Mutating a nanobody against glycine cleavage system H protein

The target is the lipoyl-binding domain of glycine cleavage system H protein from Teredinibacter turnerae.

Target sequence: TVTIGITDHAQEALGDVVFVETPEVGSQVSAGEEAGVVESVKAASDIYSPVTGEVIAVNELLEEAPETVNESPYDEGWFFKVK

Starting nanobody, the first reference, numbered sequentially along the chain: QVQLVESGGGLVQPGGSLRLSCAASGFSISSSSVRALGWFRQAPGQGLEAVAAIFRRLGKIYYADSVKGRFTISRDNSKNTLYLQMNSLRAEDTAVYYCAAMFSDPDRTFYEFDYWGQGTLVTVSS

Predicted structure:
């Protein structure tokens, strides 16, 4: 199982994150394929999956509290998990 | 030549309304290359603040907490114009307002607001 998120450097470059799109649970992602979007008060970034597999979990917290990406990019601010 | 030109600023009393316009030229605001359109403001002695933005990819609209319920961002693709309707204006809304555009770049996956108007002054004073 692989947990997908962004680096501390990336969240700093984005600034205050306001919207996140993750793939749907049960969908298939491919390595190098666009799998989501992050939008902030000053910037936007496409999210690509580093692996191929099935999405088994998405972080529902990011819908209500997208700032979690900035506050905890390596812990609570994960985006989705692939098996 | 990409250009953004703001208009509609002026002096208004507290509680009043203004509608700002941002006329775009050199590109279509409905183009798929336009990732976001936004309004920013800068009050005297303050940093730049994002006020409202339309994001194409997610179809979402952002508003700063200080303006929610009072300001509405919109666009008219046929007139190639972005709008900011400002209601219930307060002294704290006094600022130069800027229109800005974020374009996608096929060589990058990270995008910022790169194109800016020269601004229009809004003064809210009794």
């Amino acid at each position: 199982t692989v947990t997908i998120g962004i680096t501390d450097h990336a969240q700093e470059a984005l600034g205050d994150v306001v919207f996140v799109e993750t793939p749907e649970v049960g969908s298939q992602v491919s390595a190098g394929e666009e799998a989501g979007v992050v939008e902030s008060v000053k910037a936007a970034s496409d999210i690509y999956s580093p692996v191929t597999g099935e999405v088994i979990a998405v972080n529902e917290l990011l819908e209500e509290a997208p700032e979690t990406v900035n506050e905890s990019p390596y812990d609570e601010g994960w985006f989705f998990k692939v098996k | 030549q990409v250009q953004l030109v703001e208009s509609g600023g002026g002096l208004v009393q507290p509680g009043g309304s203004l509608r700002l316009s941002c006329a775009a030229s050199g590109f279509s605001i409905s183009s798929s290359s336009v990732r976001a359109l936004g309004w920013f403001r800068q009050a005297p002695g303050q940093g730049l603040e994002a006020v409202a933005a339309i994001f194409r990819r997610l179809g979402k609209i952002y508003y700063a907490d200080s303006v929610k319920g009072r300001f509405t961002i919109s666009r008219d693709n046929s007139k190639n114009t972005l709008y900011l309707q400002m209601n219930s204006l307060r002294a704290e809304d006094t600022a130069v307002y800027y229109c800005a555009a974020m374009f996608s770049d096929p060589d990058r996956t990270f995008y910022e607001f790169d194109y800016w108007g020269q601004g229009t002054l809004v003064t809210v004073s009794s």

All structures and outcomes here are computed predictions, and none was measured in a laboratory.

Trial 1. Phe110, in the binder's CDR3, rests against target Ala13, Leu14 and Ala43. What does p.Phe110Ser do?

Prediction: The mutation is severely damaging, and the binder can no longer be placed reliably. A small polar serine probably cannot cover this hydrophobic patch.

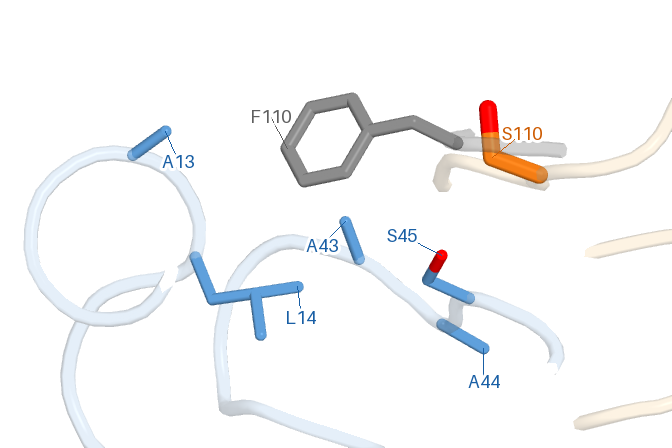
Binder p.Phe110Ser is shown near target Ala13, Leu14 and Ala43, with the old side chain gray, the new one orange and target residues blue. Here and below, any dashes link polar atoms that lie close in one sampled model; the text follows the consensus of the predictions, so the two can differ.

Trial 2. Leu58, in the binder's CDR2, touches target Phe19, Glu21, Val37 and Glu39. What if p.Leu58Arg is combined with p.Phe110Ile at the hydrophobic patch?

Prediction: The pair does heavy damage and leaves the binding position uncertain. Arginine may fit poorly in leucine's place, or isoleucine may lack the ring's reach, but these effects cannot be separated.

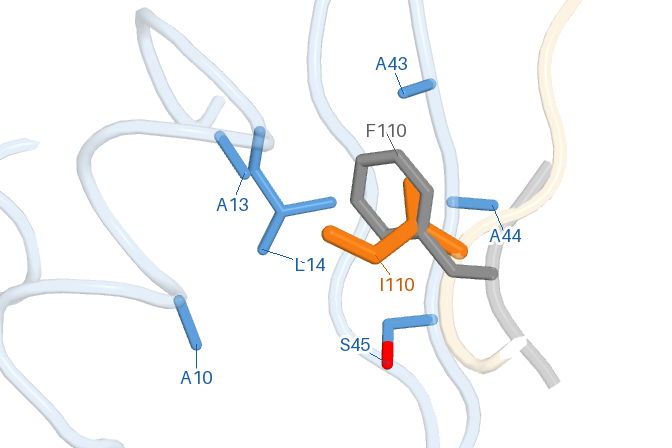
Binder p.Phe110Ile is shown with target Ala10, Ala13, Leu14 and Ala43.

Trial 3. In CDR2, binder Arg57 forms salt bridges with target Glu34 and Asp46 and lies against Val37. How does p.Arg57Asn fare alongside p.Leu58Tyr?

Prediction: Together they are damaging. Asn57 turns to target Phe19 and hydrogen bonds with Glu21 and Glu39, while Tyr58 only grazes Phe19. Binder Tyr62 loses target Phe19, although binder Arg35 and Tyr111 gain contacts. The lost salt bridges and leucine packing plausibly outweigh the gains.

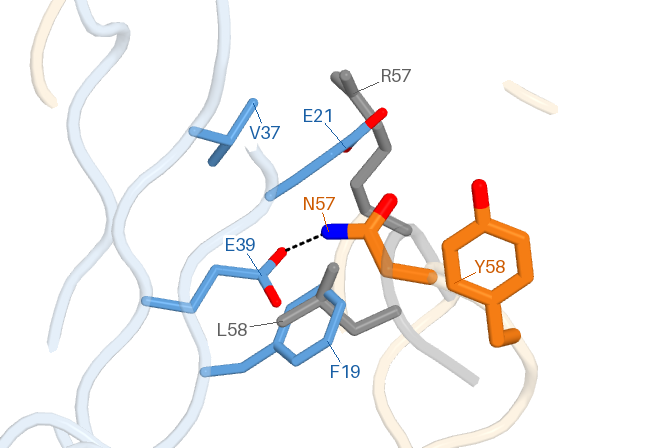
Binder p.Arg57Asn and p.Leu58Tyr appear with target Phe19, Glu21, Val37 and Glu39, the old binder overlaid on the new pose.

Trial 4. In CDR3, binder Thr109 makes backbone hydrogen bonds with target Ser45 and Asp46 and touches Tyr48. What follows from p.Thr109Glu?

Prediction: This mutation is damaging, and no dependable pose emerges. One possible cause is repulsion between the new carboxylate and target Asp46.

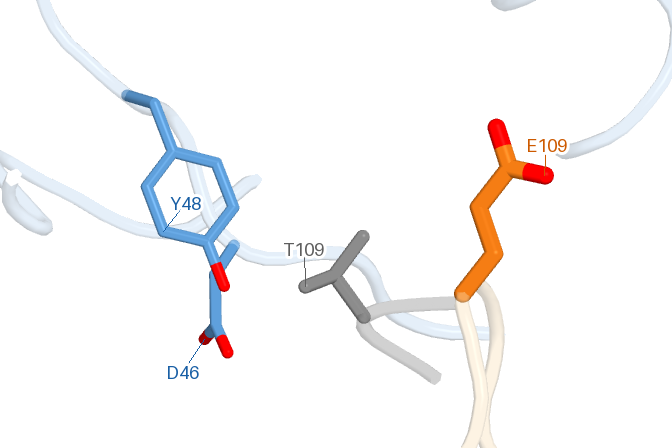
Binder p.Thr109Glu is shown with target Asp46 and Tyr48.

Trial 5. The reference is still the starting design, with binder Arg57 bridging target Glu34 and Asp46. What is the effect of p.Arg57Lys?

Prediction: Lysine is predicted to be strongly advantageous, and this design becomes the reference. Lys57 keeps both salt bridges and the contact with target Val37, so the contacts do not explain the gain. Its smaller charged group may simply fit better between the acids.

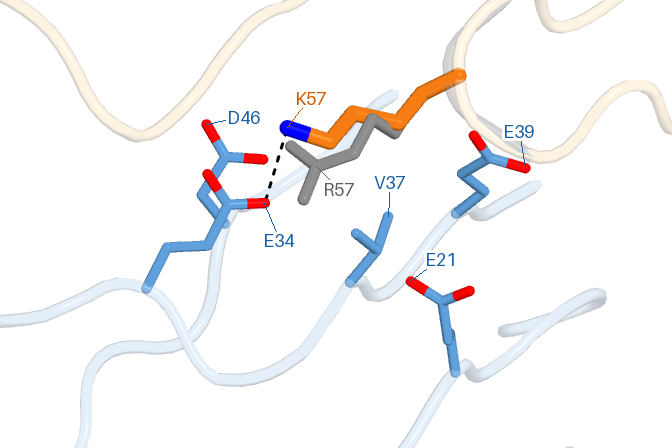
Binder p.Arg57Lys is shown with target Glu34, Val37 and Asp46.

Trial 6. Binder Thr109 lies along target Ser45, Asp46 and Tyr48, and binder Tyr111 pairs its backbone with that of target Ala44. What happens with p.Thr109Gln and p.Tyr111Met?

Prediction: The combination is advantageous, and both mutations join Lys57 in the reference. Gln109 retains only the backbone bond to target Ser45, and Met111 keeps the bond to Ala44. Between them, binder Phe110 gains target Ala10 and Ser45 and gives up Ala43. Better seating of that ring may be the reason, though neither mutation can be credited alone.

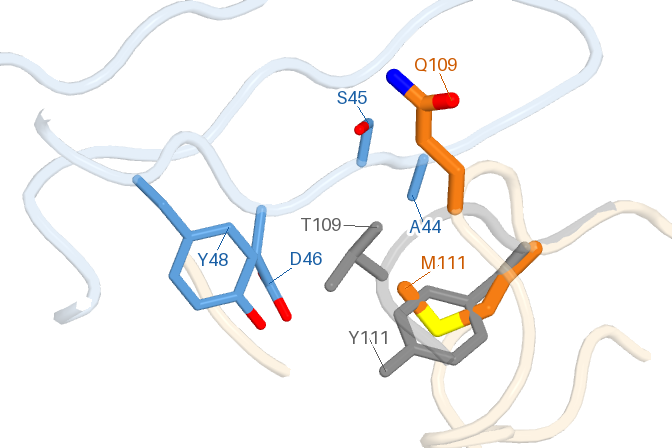
Binder p.Thr109Gln and p.Tyr111Met are shown with target Ala44, Ser45, Asp46 and Tyr48.

Trial 7. Binder Phe110 now covers target Ala10, Ala13, Leu14 and Ser45, while binder Glu112 just brushes target Lys42 and Ala43. What do p.Phe110Thr and p.Glu112Gln do?

Prediction: They are damaging. Thr110 touches and hydrogen bonds to target Ser45 but loses the helix residues Ala10, Ala13 and Leu14. Gln112 stays peripheral, and binder Gln109 gains a backbone bond with target Asp46. The lost hydrophobic packing seems the likelier cause.

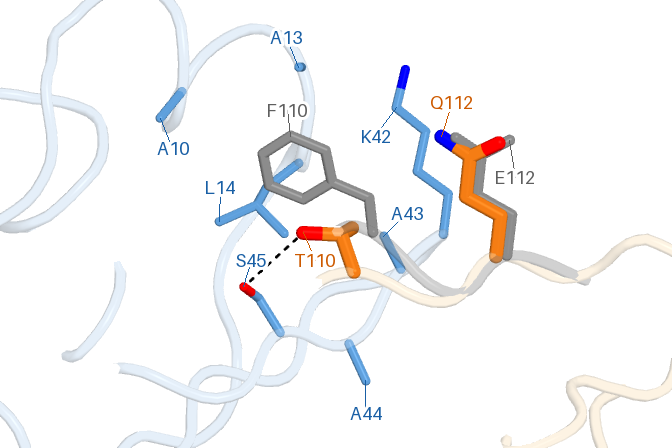
Binder p.Phe110Thr and p.Glu112Gln are shown with target Ala10, Ala13, Leu14, Lys42 and Ser45.

Trial 8. Phe113, in the binder's CDR3, leans on target Lys42. How does p.Phe113Asn compare with the reference?

Prediction: Severe damage results, with no trustworthy placement of the binder. The ring probably covers the hydrocarbon part of the lysine and may also brace CDR3, tasks that suit a short amide poorly.

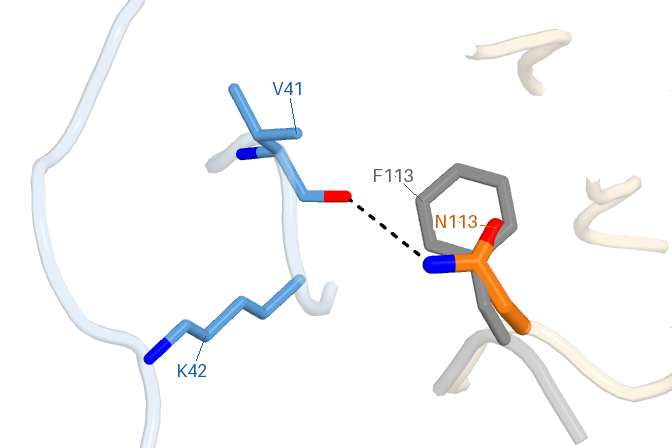
Binder p.Phe113Asn is shown with target Val41 and Lys42.

Trial 9. Binder Glu112 makes glancing contact with target Lys42 and Ala43. What comes of p.Glu112Val?

Prediction: Valine is predicted to be tolerated, with essentially no change, and the reference keeps Glu112. Val112 skims the same residues, which suggests that the charge here contributes little.

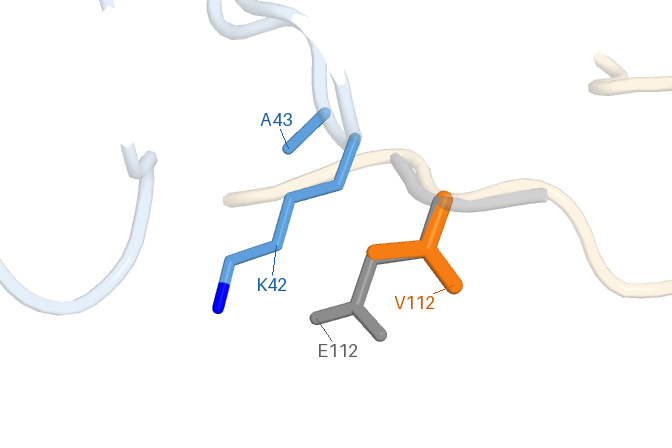
Binder p.Glu112Val is shown with target Lys42 and Ala43.

Trial 10. Arg35, in the binder's CDR1, forms a salt bridge with target Asp46 and touches Ala44. What does p.Arg35His do?

Prediction: Histidine is highly damaging. It hydrogen bonds to target Glu39 instead, while binder Leu58 loses target Val37 and Glu39 and binder Met111 gains packing against target Ala44. Being shorter and mostly neutral, histidine probably cannot replace the salt bridge.

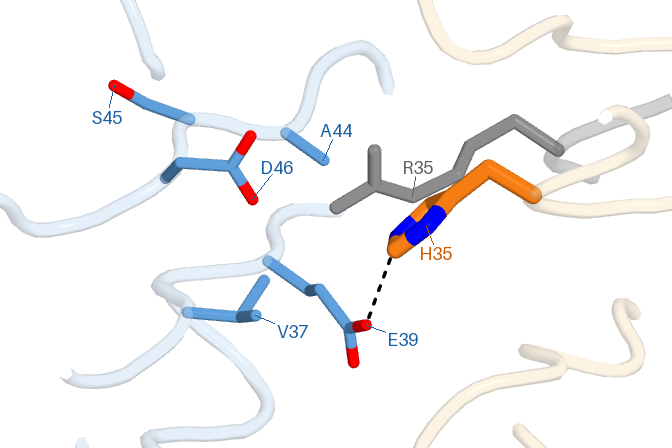
Binder p.Arg35His is shown with target Val37, Glu39, Ala44 and Asp46.

Trial 11. Binder Lys57 pairs with target Glu34 and Asp46, and binder Leu58 sits against target Glu21, Val37 and Glu39. What if p.Lys57Arg and p.Leu58Tyr are made together?

Prediction: The damage is large, and the pose becomes uncertain. Restoring arginine presumably gives back the gain of trial 5. A bulky tyrosine may add to the cost, but this trial does not isolate it.

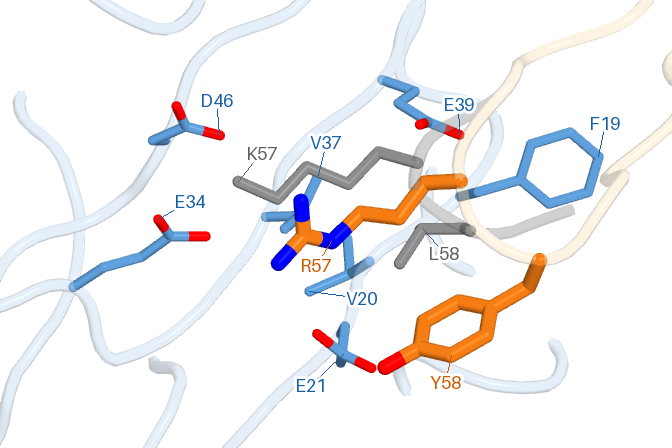
Binder p.Lys57Arg and p.Leu58Tyr are overlaid on the reference pose, with target Glu21, Glu34, Val37, Glu39 and Asp46.

Trial 12. Binder Arg35 pairs with target Asp46, and Tyr62, in the binder's CDR2, covers target Val18, Phe19 and Val41. How do p.Arg35Lys and p.Tyr62Asn fare?

Prediction: The pair is severely damaging, and no reliable complex is modelled. Asparagine may leave the hydrophobic strand surface uncovered, and lysine, although still positive, may lack arginine's reach. Either or both could be responsible.

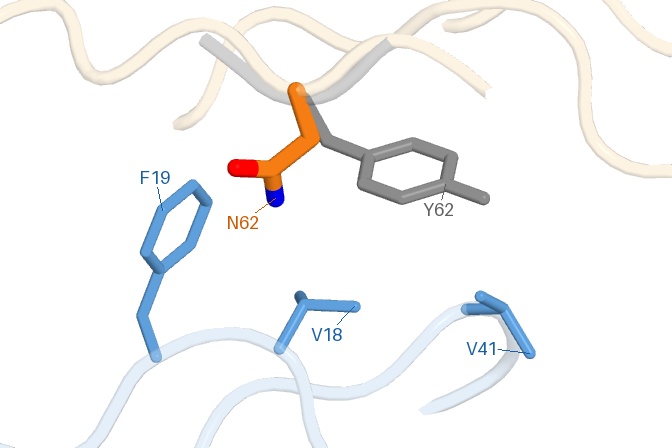
Binder p.Tyr62Asn is overlaid on the reference pose, with target Val18, Phe19 and Val41.

Trial 13. Binder Arg35 contacts target Ala44 and Asp46, while binder Glu112 hardly reaches target Lys42 and Ala43. What results from p.Arg35Pro with p.Glu112Tyr?

Prediction: This combination is very damaging. Pro35 has no lasting contact with the target, although Tyr112 settles against target Ala43 and binder Met111 against target Ala44. As in trial 10, the missing salt bridge is a likely cause, and proline may also distort the backbone.

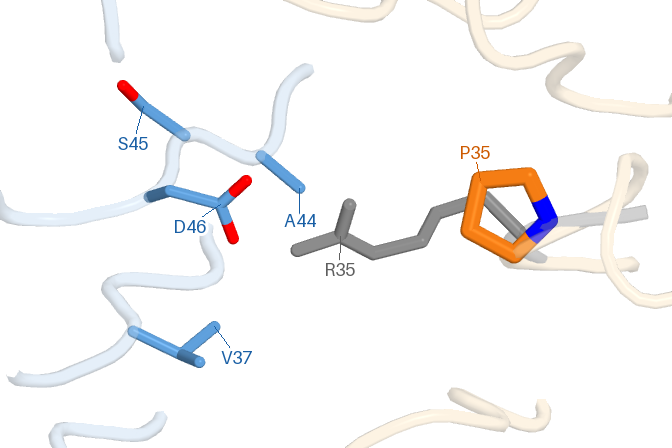
Binder p.Arg35Pro is shown with target Val37, Ala44 and Asp46.

Trial 14. Ile61, in the binder's CDR2, makes only faint contact with target Phe19. What is the effect of p.Ile61Leu?

Prediction: The mutation is damaging. Leu61 is just as marginal, so the contacts offer no explanation. The altered branching might disturb its binder neighbors Lys60 and Tyr62, which both lie against target Phe19.

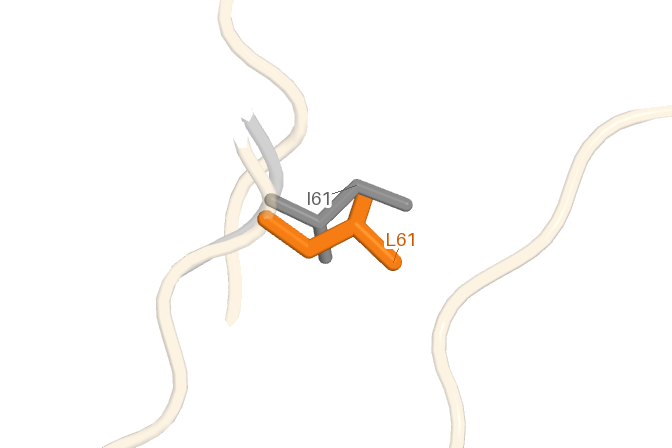
Binder p.Ile61Leu is shown with no target residue near enough to draw.

Trial 15. In CDR3, binder Met102 rests on target Ala43 and Ala44, and binder Gln109 makes a backbone hydrogen bond to target Ser45. What do p.Met102Val and p.Gln109Tyr do?

Prediction: Heavy damage follows, and the binder has no dependable position. Valine may be too short to reach the alanines, or tyrosine may crowd the loop.

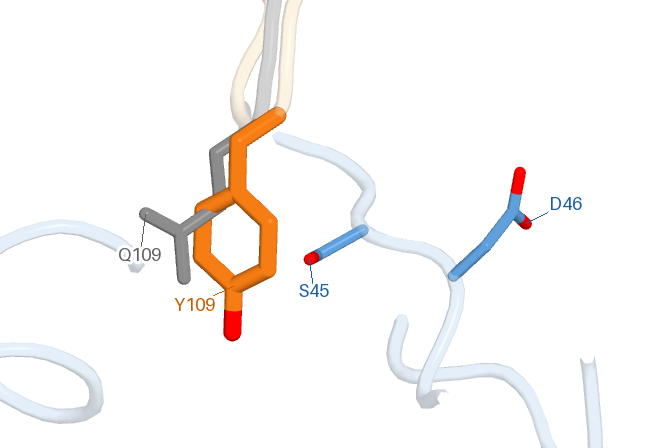
Binder p.Gln109Tyr is overlaid on the reference pose, with target Ser45 and Asp46.

Trial 16. Binder Leu58 touches target Glu21, Val37 and Glu39, and binder Met111 bonds to the backbone of target Ala44. What happens with p.Leu58Ala and p.Met111Tyr?

Prediction: The pair is predicted to be severely damaging, leaving the pose unresolved. Alanine probably removes most of leucine's packing, and restoring tyrosine may undo part of the gain from trial 6. Their shares are unknown.

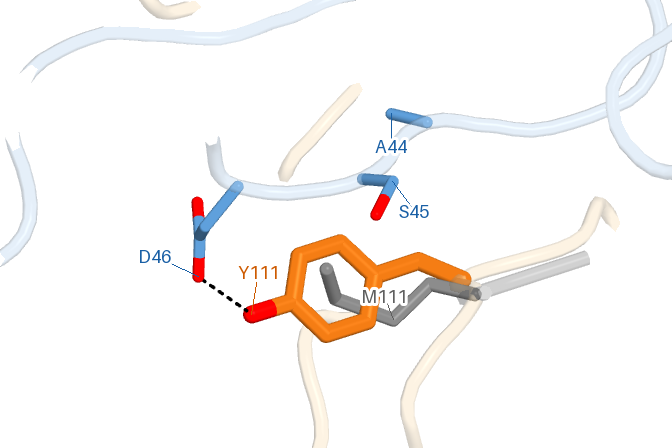
Binder p.Met111Tyr is shown with target Ala44, Ser45 and Asp46.

The best design overall is the reference from trial 6, carrying p.Arg57Lys, p.Thr109Gln and p.Tyr111Met. Together these are predicted to be strongly advantageous over the start, with moderate confidence in the modelled interface.

Final sequence: QVQLVESGGGLVQPGGSLRLSCAASGFSISSSSVRALGWFRQAPGQGLEAVAAIFRKLGKIYYADSVKGRFTISRDNSKNTLYLQMNSLRAEDTAVYYCAAMFSDPDRQFMEFDYWGQGTLVTVSS

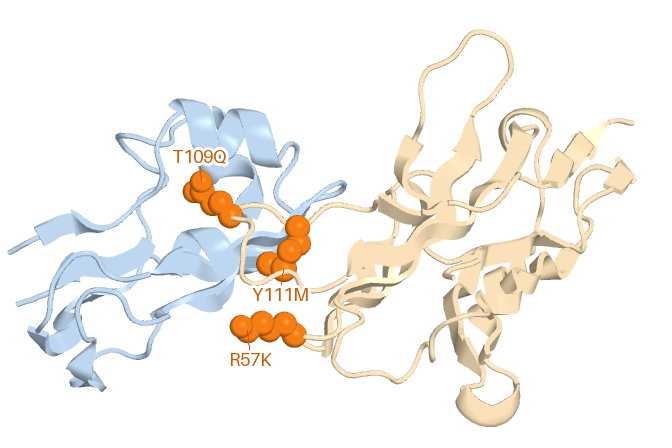
The whole final complex is shown with the target pale blue, the binder pale orange and the side chains that differ from the start as orange spheres.

For this target, the predictions favor positive side chains facing its acids: binder Arg35 at target Asp46, and lysine rather than arginine at binder position 57, between target Glu34 and Asp46. They also favor aromatic cover, with binder Phe110 on the target helix at Ala10, Ala13 and Leu14, and binder Phe113 on target Lys42. Binder Leu58, Tyr62 and Met102 supply hydrophobic packing along the target's strands and seem worth keeping, although each is changed only alongside another mutation. Binder Ala50, Phe55 and Lys60 also make contact but are untested.

In CDR3, the predictions favor Gln109 and Met111 as a pair, with backbone bonds to target Ser45 and Ala44, while binder position 112 accepts either glutamate or valine. They argue against small polar residues at binder positions 110 and 113, an acid at 109, leucine at 61, and replacing Arg35.